# Shaping a minibinder for a Stegomyia beta-barrel protein

Target sequence: MVQHGRCNANEWIFDSGTSSHMCREKAILKEAKEVSDSVAVANSMETPVVAKGNVTIKVDVGGATEILDVSEVLCIPDLAMNLLSVHKICSRGHRVVFTNDVCKVIDRSGHVVAVGEQQGGLYRLRQSGRNVTCMTAPKEDIG

Starting binder: EFEIDLKELDELIEFLKELFSNFIKENPNLSEEEAVRRLAEYFERAKEEVVRRFGRKYVIFLYMFFNFHFRFYLFRRFRR

This is the structural model for those sequences.
């Protein structure tokens, strides 16, 4: 079966096989430090790491836009998607709770700070602020 | 619904990494079609083992691991 799965460069998925957060594009990193390193993603072939830094993501939590700060992110251009490490999240004291269709990241104060939705066997971070409609021009600008 | 236990997750991740490493080591010269078939066999056996050792609640992690990491490996190996 051919899966229609275009991966958006800014899309993040929750990952169960790595201990580090990983992104595809260096441009989204804040305080980026360029590096010339490599890592074996889930004990597979060595994969180049070109930068390290932090990422800020606008997320949708219960219909509200929230800010998710992600630190210690490795930039690995060869990845198909950006990865949020469940292991790293839990090791930092957050709780991650799974149901059939969603997962939730809960901070130490009990607040849900991120939600993942299952699509195609992957849990995709529910993001906001990404719906820029370049193909639809405003017809009228008066209220 | 279940909450992730970090100790159980550590053990599961090590199991999944070993499974992946063994697949790579034991199947060095397969064609893409043979690799896909062999992966399916590994998945079914791994599913039984995950249920036995960690419980059915963690089967979703096996699916997540296969849907990303094995596909990423195949893409890198066969450059597709």
């Amino acid at each position: 079966m051919v899966q229609h799965g275009r991966c958006n460069a800014n899309e993040w998925i929750f990952d169960s096989g790595t201990s580090s957060h990983m992104c595809r594009e260096k441009a989204i990193l804040k305080e980026a430090k360029e590096v010339s390193d490599s890592v074996a993603v889930a004990n597979s072939m060595e994969t180049p790491v070109v930068a390290k830094g932090n990422v800020t993501i606008k997320v949708d939590v219960g219909g509200a836009t929230e800010i998710l700060d992600v630190s210690e992110v490795l930039c690995i251009p060869d990845l198909a998607m950006n990865l949020l490490s469940v292991h790293k999240i839990c090791s930092r004291g957050h709780r991650v709770v799974f149901t059939n269709d969603v997962c939730k990241v809960i901070d130490r104060s009990g607040h849900v700070v991120a939600v993942g939705e299952q699509q195609g066997g992957l849990y995709r971070l529910r993001q906001s602020g990404r719906n820029v409609t370049c193909m639809t021009a405003p017809k009228e600008d008066i209220g | 619904e279940f909450e992730i236990d970090l100790k159980e997750l550590d053990e599961l991740i090590e199991f999944l990494k070993e499974l992946f490493s063994n697949f790579i080591k034991e199947n060095p010269n397969l064609s893409e079609e043979e690799a896909v078939r062999r992966l399916a066999e590994y998945f079914e056996r791994a599913k039984e083992e995950v249920v036995r050792r960690f419980g059915r609640k963690y089967v979703i992690f096996l699916y997540m691991f296969f849907n990303f990491h094995f596909r990423f490996y195949l893409f890198r190996r066969f450059r597709r």

The target is a beta-barrel domain-containing protein from Stegomyia, annotated as a retrovirus-related Pol polyprotein from transposon TNT 1-94. The site combines strand residues such as Val96 and Phe98, a helix bearing His87, and loops around Ser16, Ala42 and Met81. The 80-residue binder meets it with an N-terminal segment and helices 1 and 3.

Every structure here, and every verdict on binding, comes from computation rather than measurement. Each variant is compared with the reference, the best design so far, and its mutations carry forward only if it takes over that role.

## The faces of helices 1 and 3

Problem: Binder Lys17, in helix 1, rests against target Ala42 and Asn43. What does K17N do?

Solution: The mutation is computed to be neutral. Asparagine keeps only the Asn43 contact, so lysine's reach and charge appear dispensable.

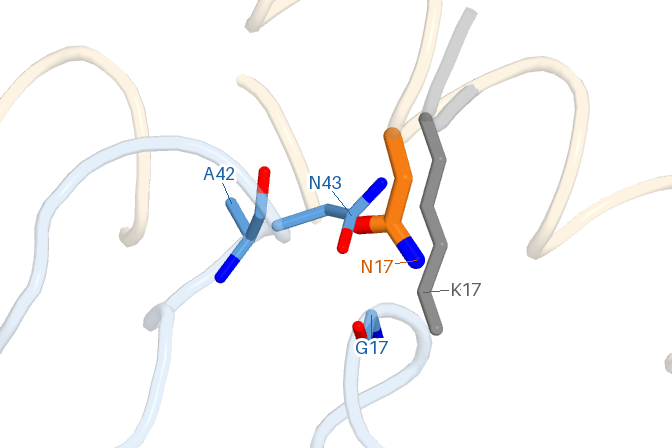
K17N beside target Gly17, Ala42 and Asn43, with the old side chain gray, the new one orange and target residues blue. Each close-up shows one of several predicted models, with close polar atoms joined by dashes; some don't hold up in repeat predictions, and the text doesn't count them.

Problem: Binder Phe65, in helix 3, covers target Gly17 and Ala42. How does F65M fare?

Solution: Predicted binding is essentially unchanged. Methionine makes no lasting target contact, but binder Phe72 and Tyr73 pick up target Val41 and Met45, perhaps compensating.

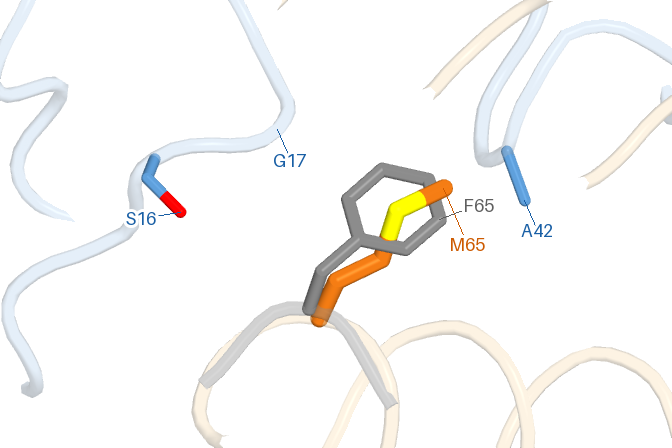
F65M with target Ser16, Gly17 and Ala42.

Problem: Binder Arg71, also in helix 3, has no consistent target contact. Does R71T matter?

Solution: It is computed to be neutral. Threonine stays clear of the target too, which probably explains the indifference.

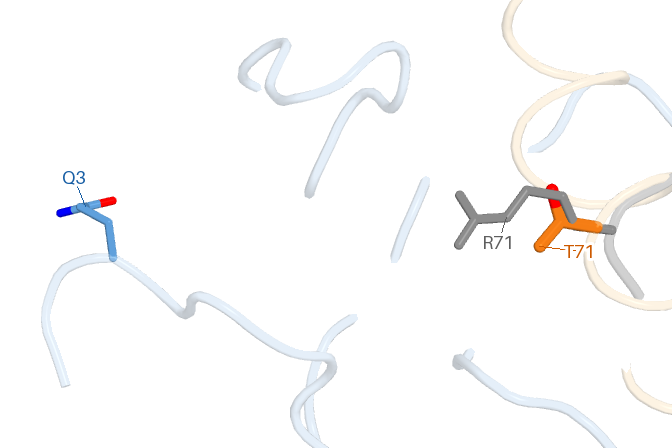
R71T with target Gln3.

Problem: Binder Leu6, in helix 1, lies against target His87, Cys90 and Ser91. What follows from L6S?

Solution: The variant is predicted to match the reference. Serine gives up those contacts, suggesting that this packing contributes little.

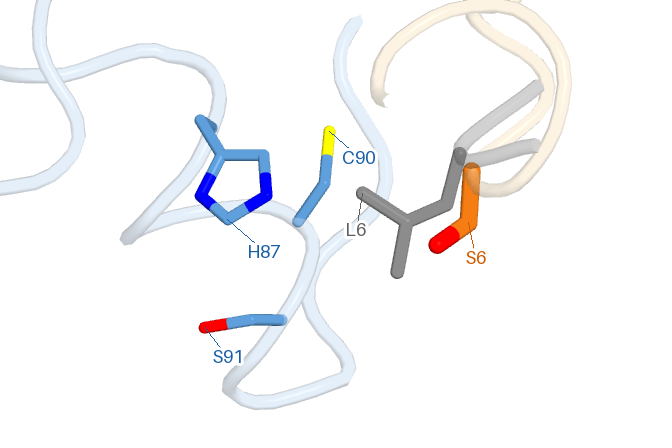
L6S with target His87, Cys90 and Ser91.

Problem: Binder Arg77, late in helix 3, makes no regular contact with the target. What about R77Y?

Solution: This mutation is computed to be unfavorable. Tyrosine only grazes target Met45, while binder Phe61 loses target Val86. The contacts offer no clear explanation.

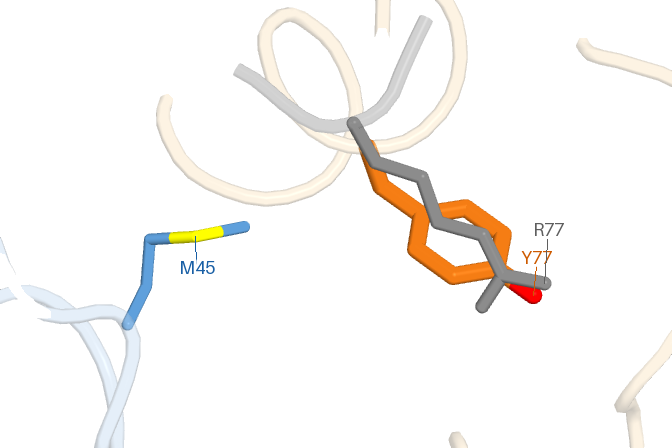
R77Y with target Met45.

## Around the target's His87

Problem: Binder Ile13, in helix 1, touches target His87. What happens with I13M?

Solution: The change is computed to be favorable, and the variant becomes the reference. Methionine keeps His87 and adds target Gly17 and Thr18, while binder Ile24 gains target Ser44. A longer, unbranched side chain probably spans the gap between the target's helix and loop more easily.

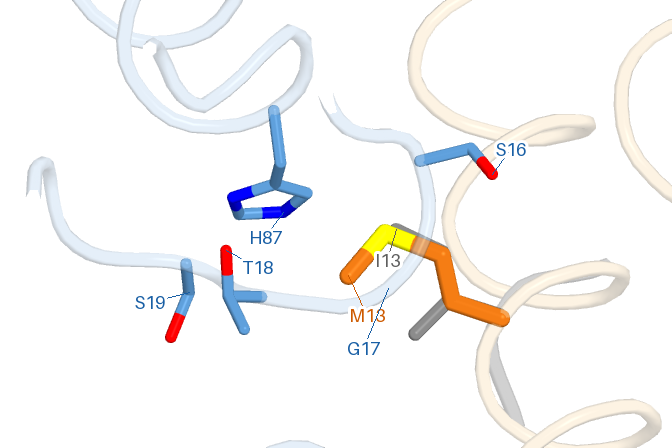
I13M with target Ser16, Gly17, Thr18, Ser19 and His87.

Problem: A turn earlier, binder Leu9 meets target Val86 and His87. What does L9A do?

Solution: It is computed to be neutral. Alanine reaches neither residue, but binder Asp10 now leans on His87 and binder Met13 on target Ser19, possibly offsetting the loss.

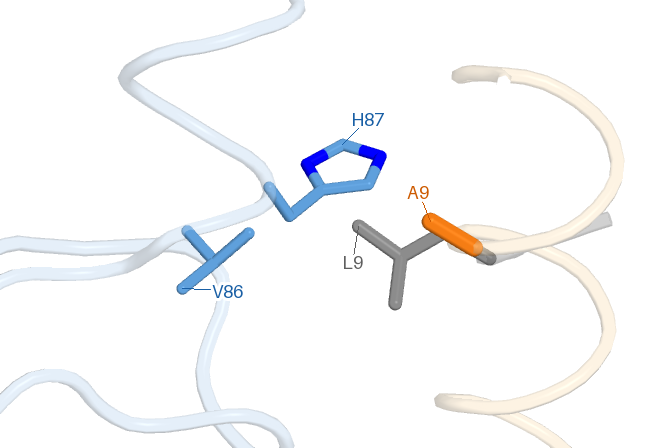
L9A with target Val86 and His87.

## Helix 3 and the surrounding loops

Problem: Binder Phe68 sits among target Ile13, Leu79, Met81 and Leu83. How does F68I compare?

Solution: Predicted binding holds level, so phenylalanine stays. Isoleucine retains Met81 and Leu83 and trades the others for target Asp15 and Leu122. This greasy patch seems to accept a hydrophobic side chain without a ring.

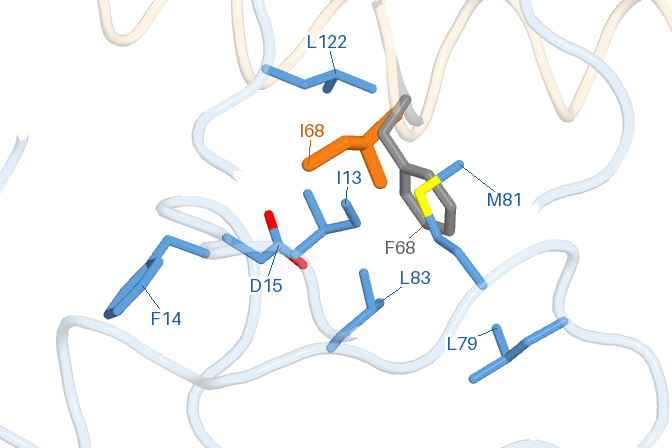
F68I with target Ile13, Asp15, Leu79, Met81, Leu83 and Leu122.

Problem: Binder Glu1 touches target Val97 and Thr99, and binder Phe2 contacts and pairs backbones with target Phe98. Binder His69 hydrogen-bonds to target Asp15 and touches Ala42. What do E1D, F2V and H69R do together?

Solution: The combination is computed to be unfavorable. Asp1 keeps its partners, and Arg69 forms a salt bridge with Asp15 and a hydrogen bond to the target's Gly17 backbone. However, Val2 keeps only the backbone pairing, and binder Met13 loses target Thr18 and His87. Lost packing may outweigh the polar gains, though no mutation is isolated.

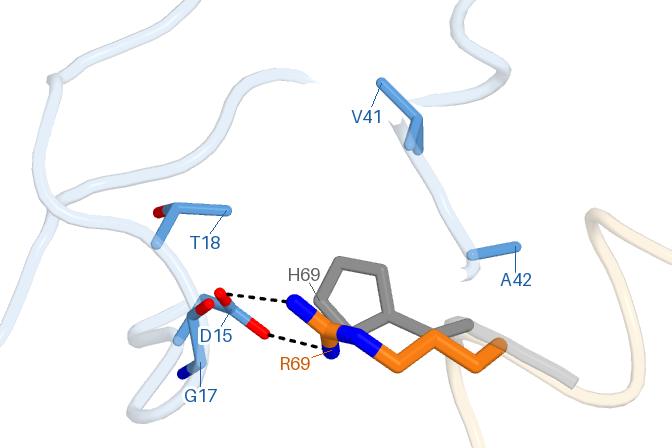
H69R with target Asp15, Gly17 and Ala42.

Problem: Binder Tyr63 brushes target Gly121, Met64 lies against target Asp15, Phe98 and Tyr123, and Phe65 covers target Gly17 and Ala42. What comes of Y63T, M64N and F65R?

Solution: Together they are computed to be unfavorable. Thr63 still only brushes Gly121. Asn64 and Arg65 exchange their packing for hydrogen bonds, to the target's Phe14 backbone and Asn43 respectively. Those bonds may not repay the lost hydrophobic burial, but the blame cannot be divided.

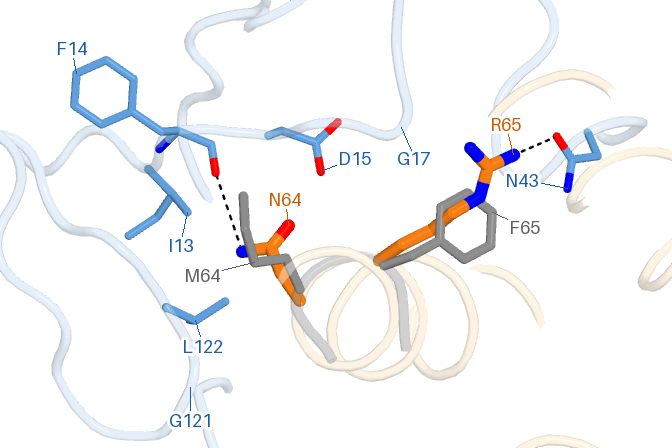
M64N and F65R with target Phe14, Asp15, Gly17 and Asn43.

Problem: Binder Lys17 still rests on target Ala42 and Asn43. What is the effect of K17Y?

Solution: The computed effect is neutral. Tyrosine keeps both contacts, touches target Gly17 and hydrogen-bonds to its backbone. Since asparagine is also neutral, this position seems permissive, and extra contacts need not help.

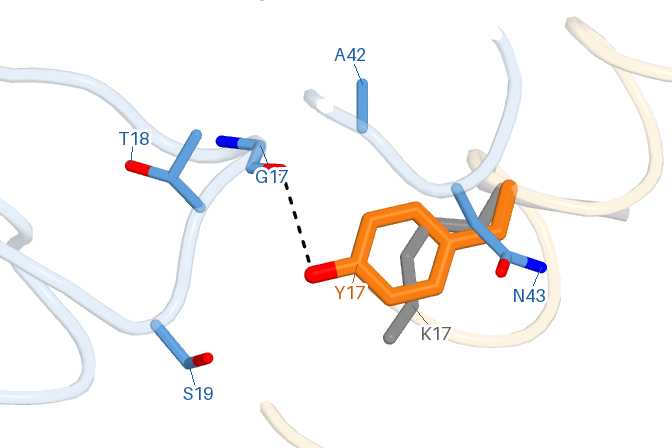
K17Y with target Gly17, Ala42 and Asn43.

## The N-terminal segment and the hydrophobic patches

Problem: Binder Ile4 nestles against target Cys90, Val96 and Phe98, pairing backbones with Val96. How does I4V fare?

Solution: It is computed to be favorable and joins Met13 in the reference. Valine preserves those interactions and adds target Val86, which binder Phe61 lets go. The smaller branched side chain may seat more snugly between the target's helix and strand.

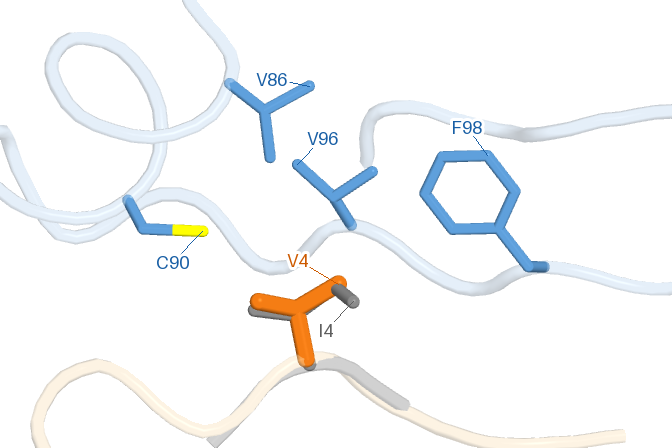
I4V with target Val86, Cys90, Val96 and Phe98.

Problem: Binder Phe2 lies on target Phe98, and binder Glu3 touches target Val97 and forms a salt bridge with Arg95. Binder Phe68 occupies the patch around target Met81. What do F2M, E3L and F68P do?

Solution: The set is computed to be strongly unfavorable. Met2 keeps its contacts, Leu3 loses the salt bridge, and Pro68 touches only Met81. Proline lacks a backbone hydrogen-bond donor and tends to distort helices, making it a plausible but unproven cause.

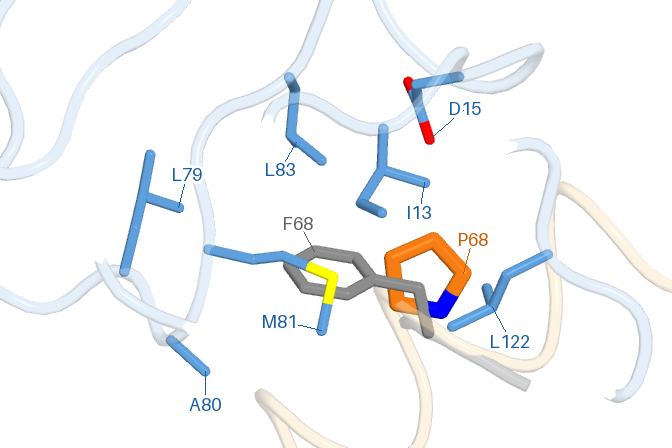
F68P with target Ile13, Leu79, Met81 and Leu83.

Problem: Binder Phe61, in helix 3, contacts target Ser16 and Phe98, with a backbone hydrogen bond to Ser16. What about F61W?

Solution: The mutation is computed to be unfavorable. Tryptophan keeps the same partners, while binder Phe72 loses target Ala80. The larger ring may nudge the helix, though the contacts do not settle this.

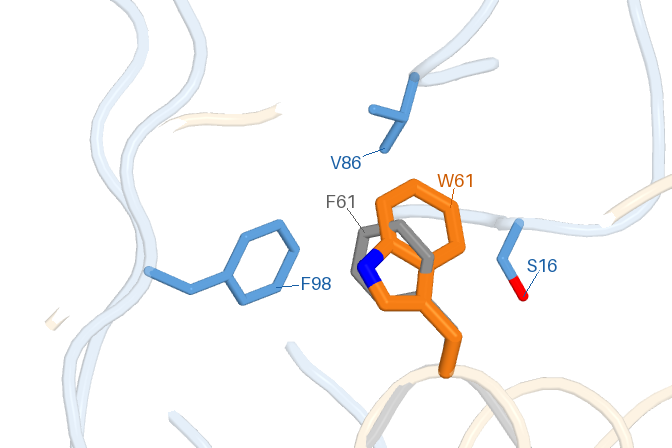
F61W with target Ser16, Val86 and Phe98.

Problem: Binder Phe68 touches target Ile13, Leu79, Met81 and Leu83. What does F68R do by itself?

Solution: On its own, it is computed to be strongly unfavorable. Arginine keeps only Met81 and Leu83 and finds no salt bridge. Given that isoleucine is tolerated, the likely cost is placing a charge among hydrophobic residues.

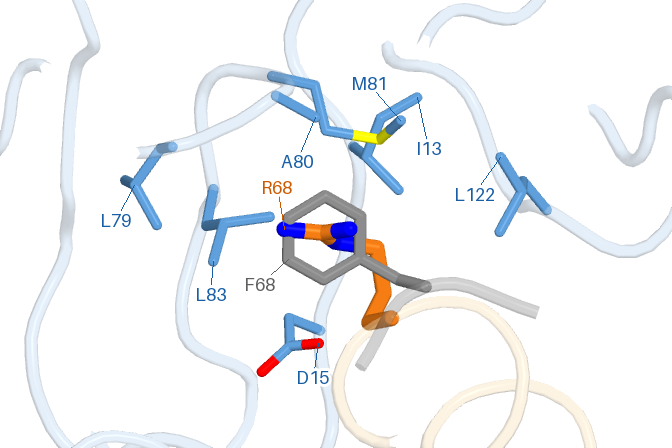
F68R with target Ile13, Leu79, Met81 and Leu83.

## The rim and center of the interface

Problem: Binder Asp10 hydrogen-bonds to target His87, binder Phe72 lies on target Asp78, Leu79 and Ala80, and binder Phe75 has no stable target contact. What follows from D10E, F72Q and F75M?

Solution: The trio is computed to be favorable, and all three enter the reference. Glu10 keeps the hydrogen bond and also rests against His87. Gln72 still touches Leu79 and hydrogen-bonds to the backbones of Asp78 and Ala80, while Met75 stays off the target. An amide plausibly suits this loop's exposed backbone, but the credit cannot be assigned to one mutation.

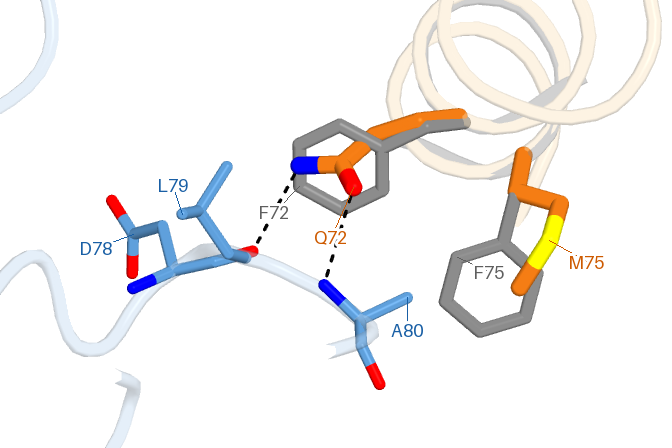
F72Q and F75M with target Asp78, Leu79 and Ala80.

Problem: Binder Leu6 touches target His87 and Ser91, Ile60 meets target Phe98, and Phe65 covers target Gly17 and Ala42. How do L6D, I60T and F65L fare?

Solution: This variant is computed to be strongly unfavorable. Asp6 shifts to target Cys90, Thr60 touches target Phe98 and Tyr123, and Leu65 merely skims target Ser16 and Ala42. Binder Lys17 loses the Ala42 loop. Earlier single mutations at positions 6 and 65 are neutral, so the new charge, the polar Thr60 or the combination may be responsible.

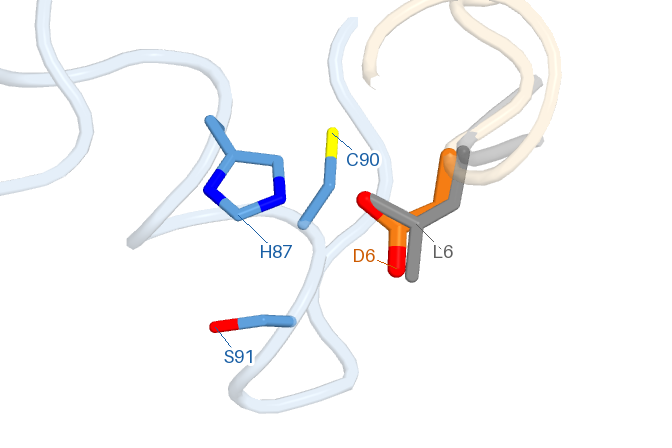
L6D with target His87, Cys90 and Ser91.

Problem: Binder Phe61 contacts target Ser16 and Phe98, Phe65 covers target Gly17 and Ala42, and His69 hydrogen-bonds to target Asp15. What do F61S, F65T and H69F do?

Solution: Jointly they are computed to be strongly unfavorable. Ser61 hydrogen-bonds to Ser16 but loses Phe98, Thr65 hardly reaches the target, and Phe69 leaves Asp15 for target Met45. Removing packing and a polar anchor together probably unsettles helix 3, though the individual costs are unknown.

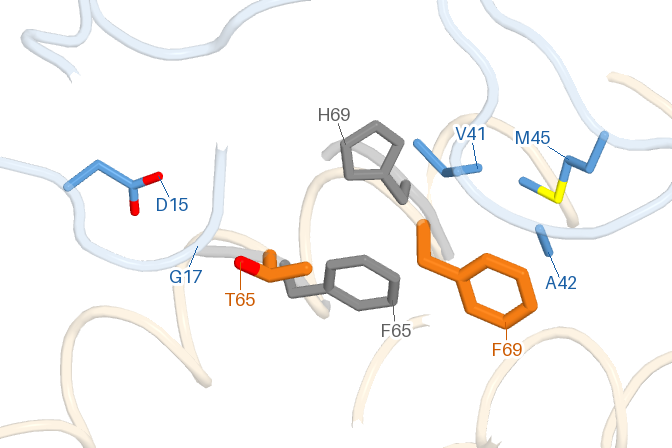
H69F and F65T with target Asp15, Gly17, Ala42 and Met45, the old binder overlaid on the new pose.

## What this target wants

The best design carries I4V, D10E, I13M, F72Q and F75M. It is computed to be far more favorable than the start, with a confidently predicted interface.

Final binder: EFEVDLKELEELMEFLKELFSNFIKENPNLSEEEAVRRLAEYFERAKEEVVRRFGRKYVIFLYMFFNFHFRQYLMRRFRR

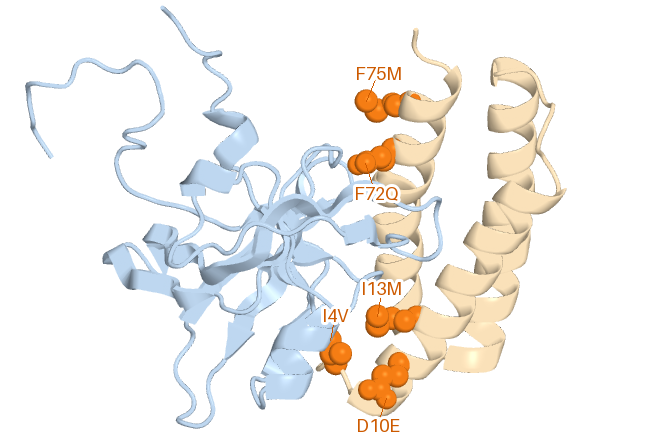
The final complex, with the target pale blue, the binder pale orange and side chains that differ from the start as orange spheres.

The predictions favor an N-terminal segment that pairs backbones with target Val96 and Phe98, with a compact valine at binder position 4. In helix 1, they favor a long, flexible methionine at 13, reaching from target His87 to Thr18.

Helix 3 appears to supply the hydrophobic center. Position 68 needs a sizable nonpolar side chain, such as phenylalanine or isoleucine, against target Met81 and Leu83. Phenylalanine beats tryptophan at 61. Met64 against target Phe98 and Tyr123, and His69 bonded to target Asp15, are worth keeping, although they change only in combinations. At the rim, the predictions favor Glu10 beside target His87 and Gln72 on the Asp78 loop backbone, as a package with Met75.

Binder positions 6, 9, 17, 65 and 71 each tolerate the single mutations tried, which does not guarantee tolerance in combination. The predictions argue against arginine at 68, tyrosine at 77, probably proline within helix 3, and trading several of that helix's hydrophobic contacts for polar ones at once.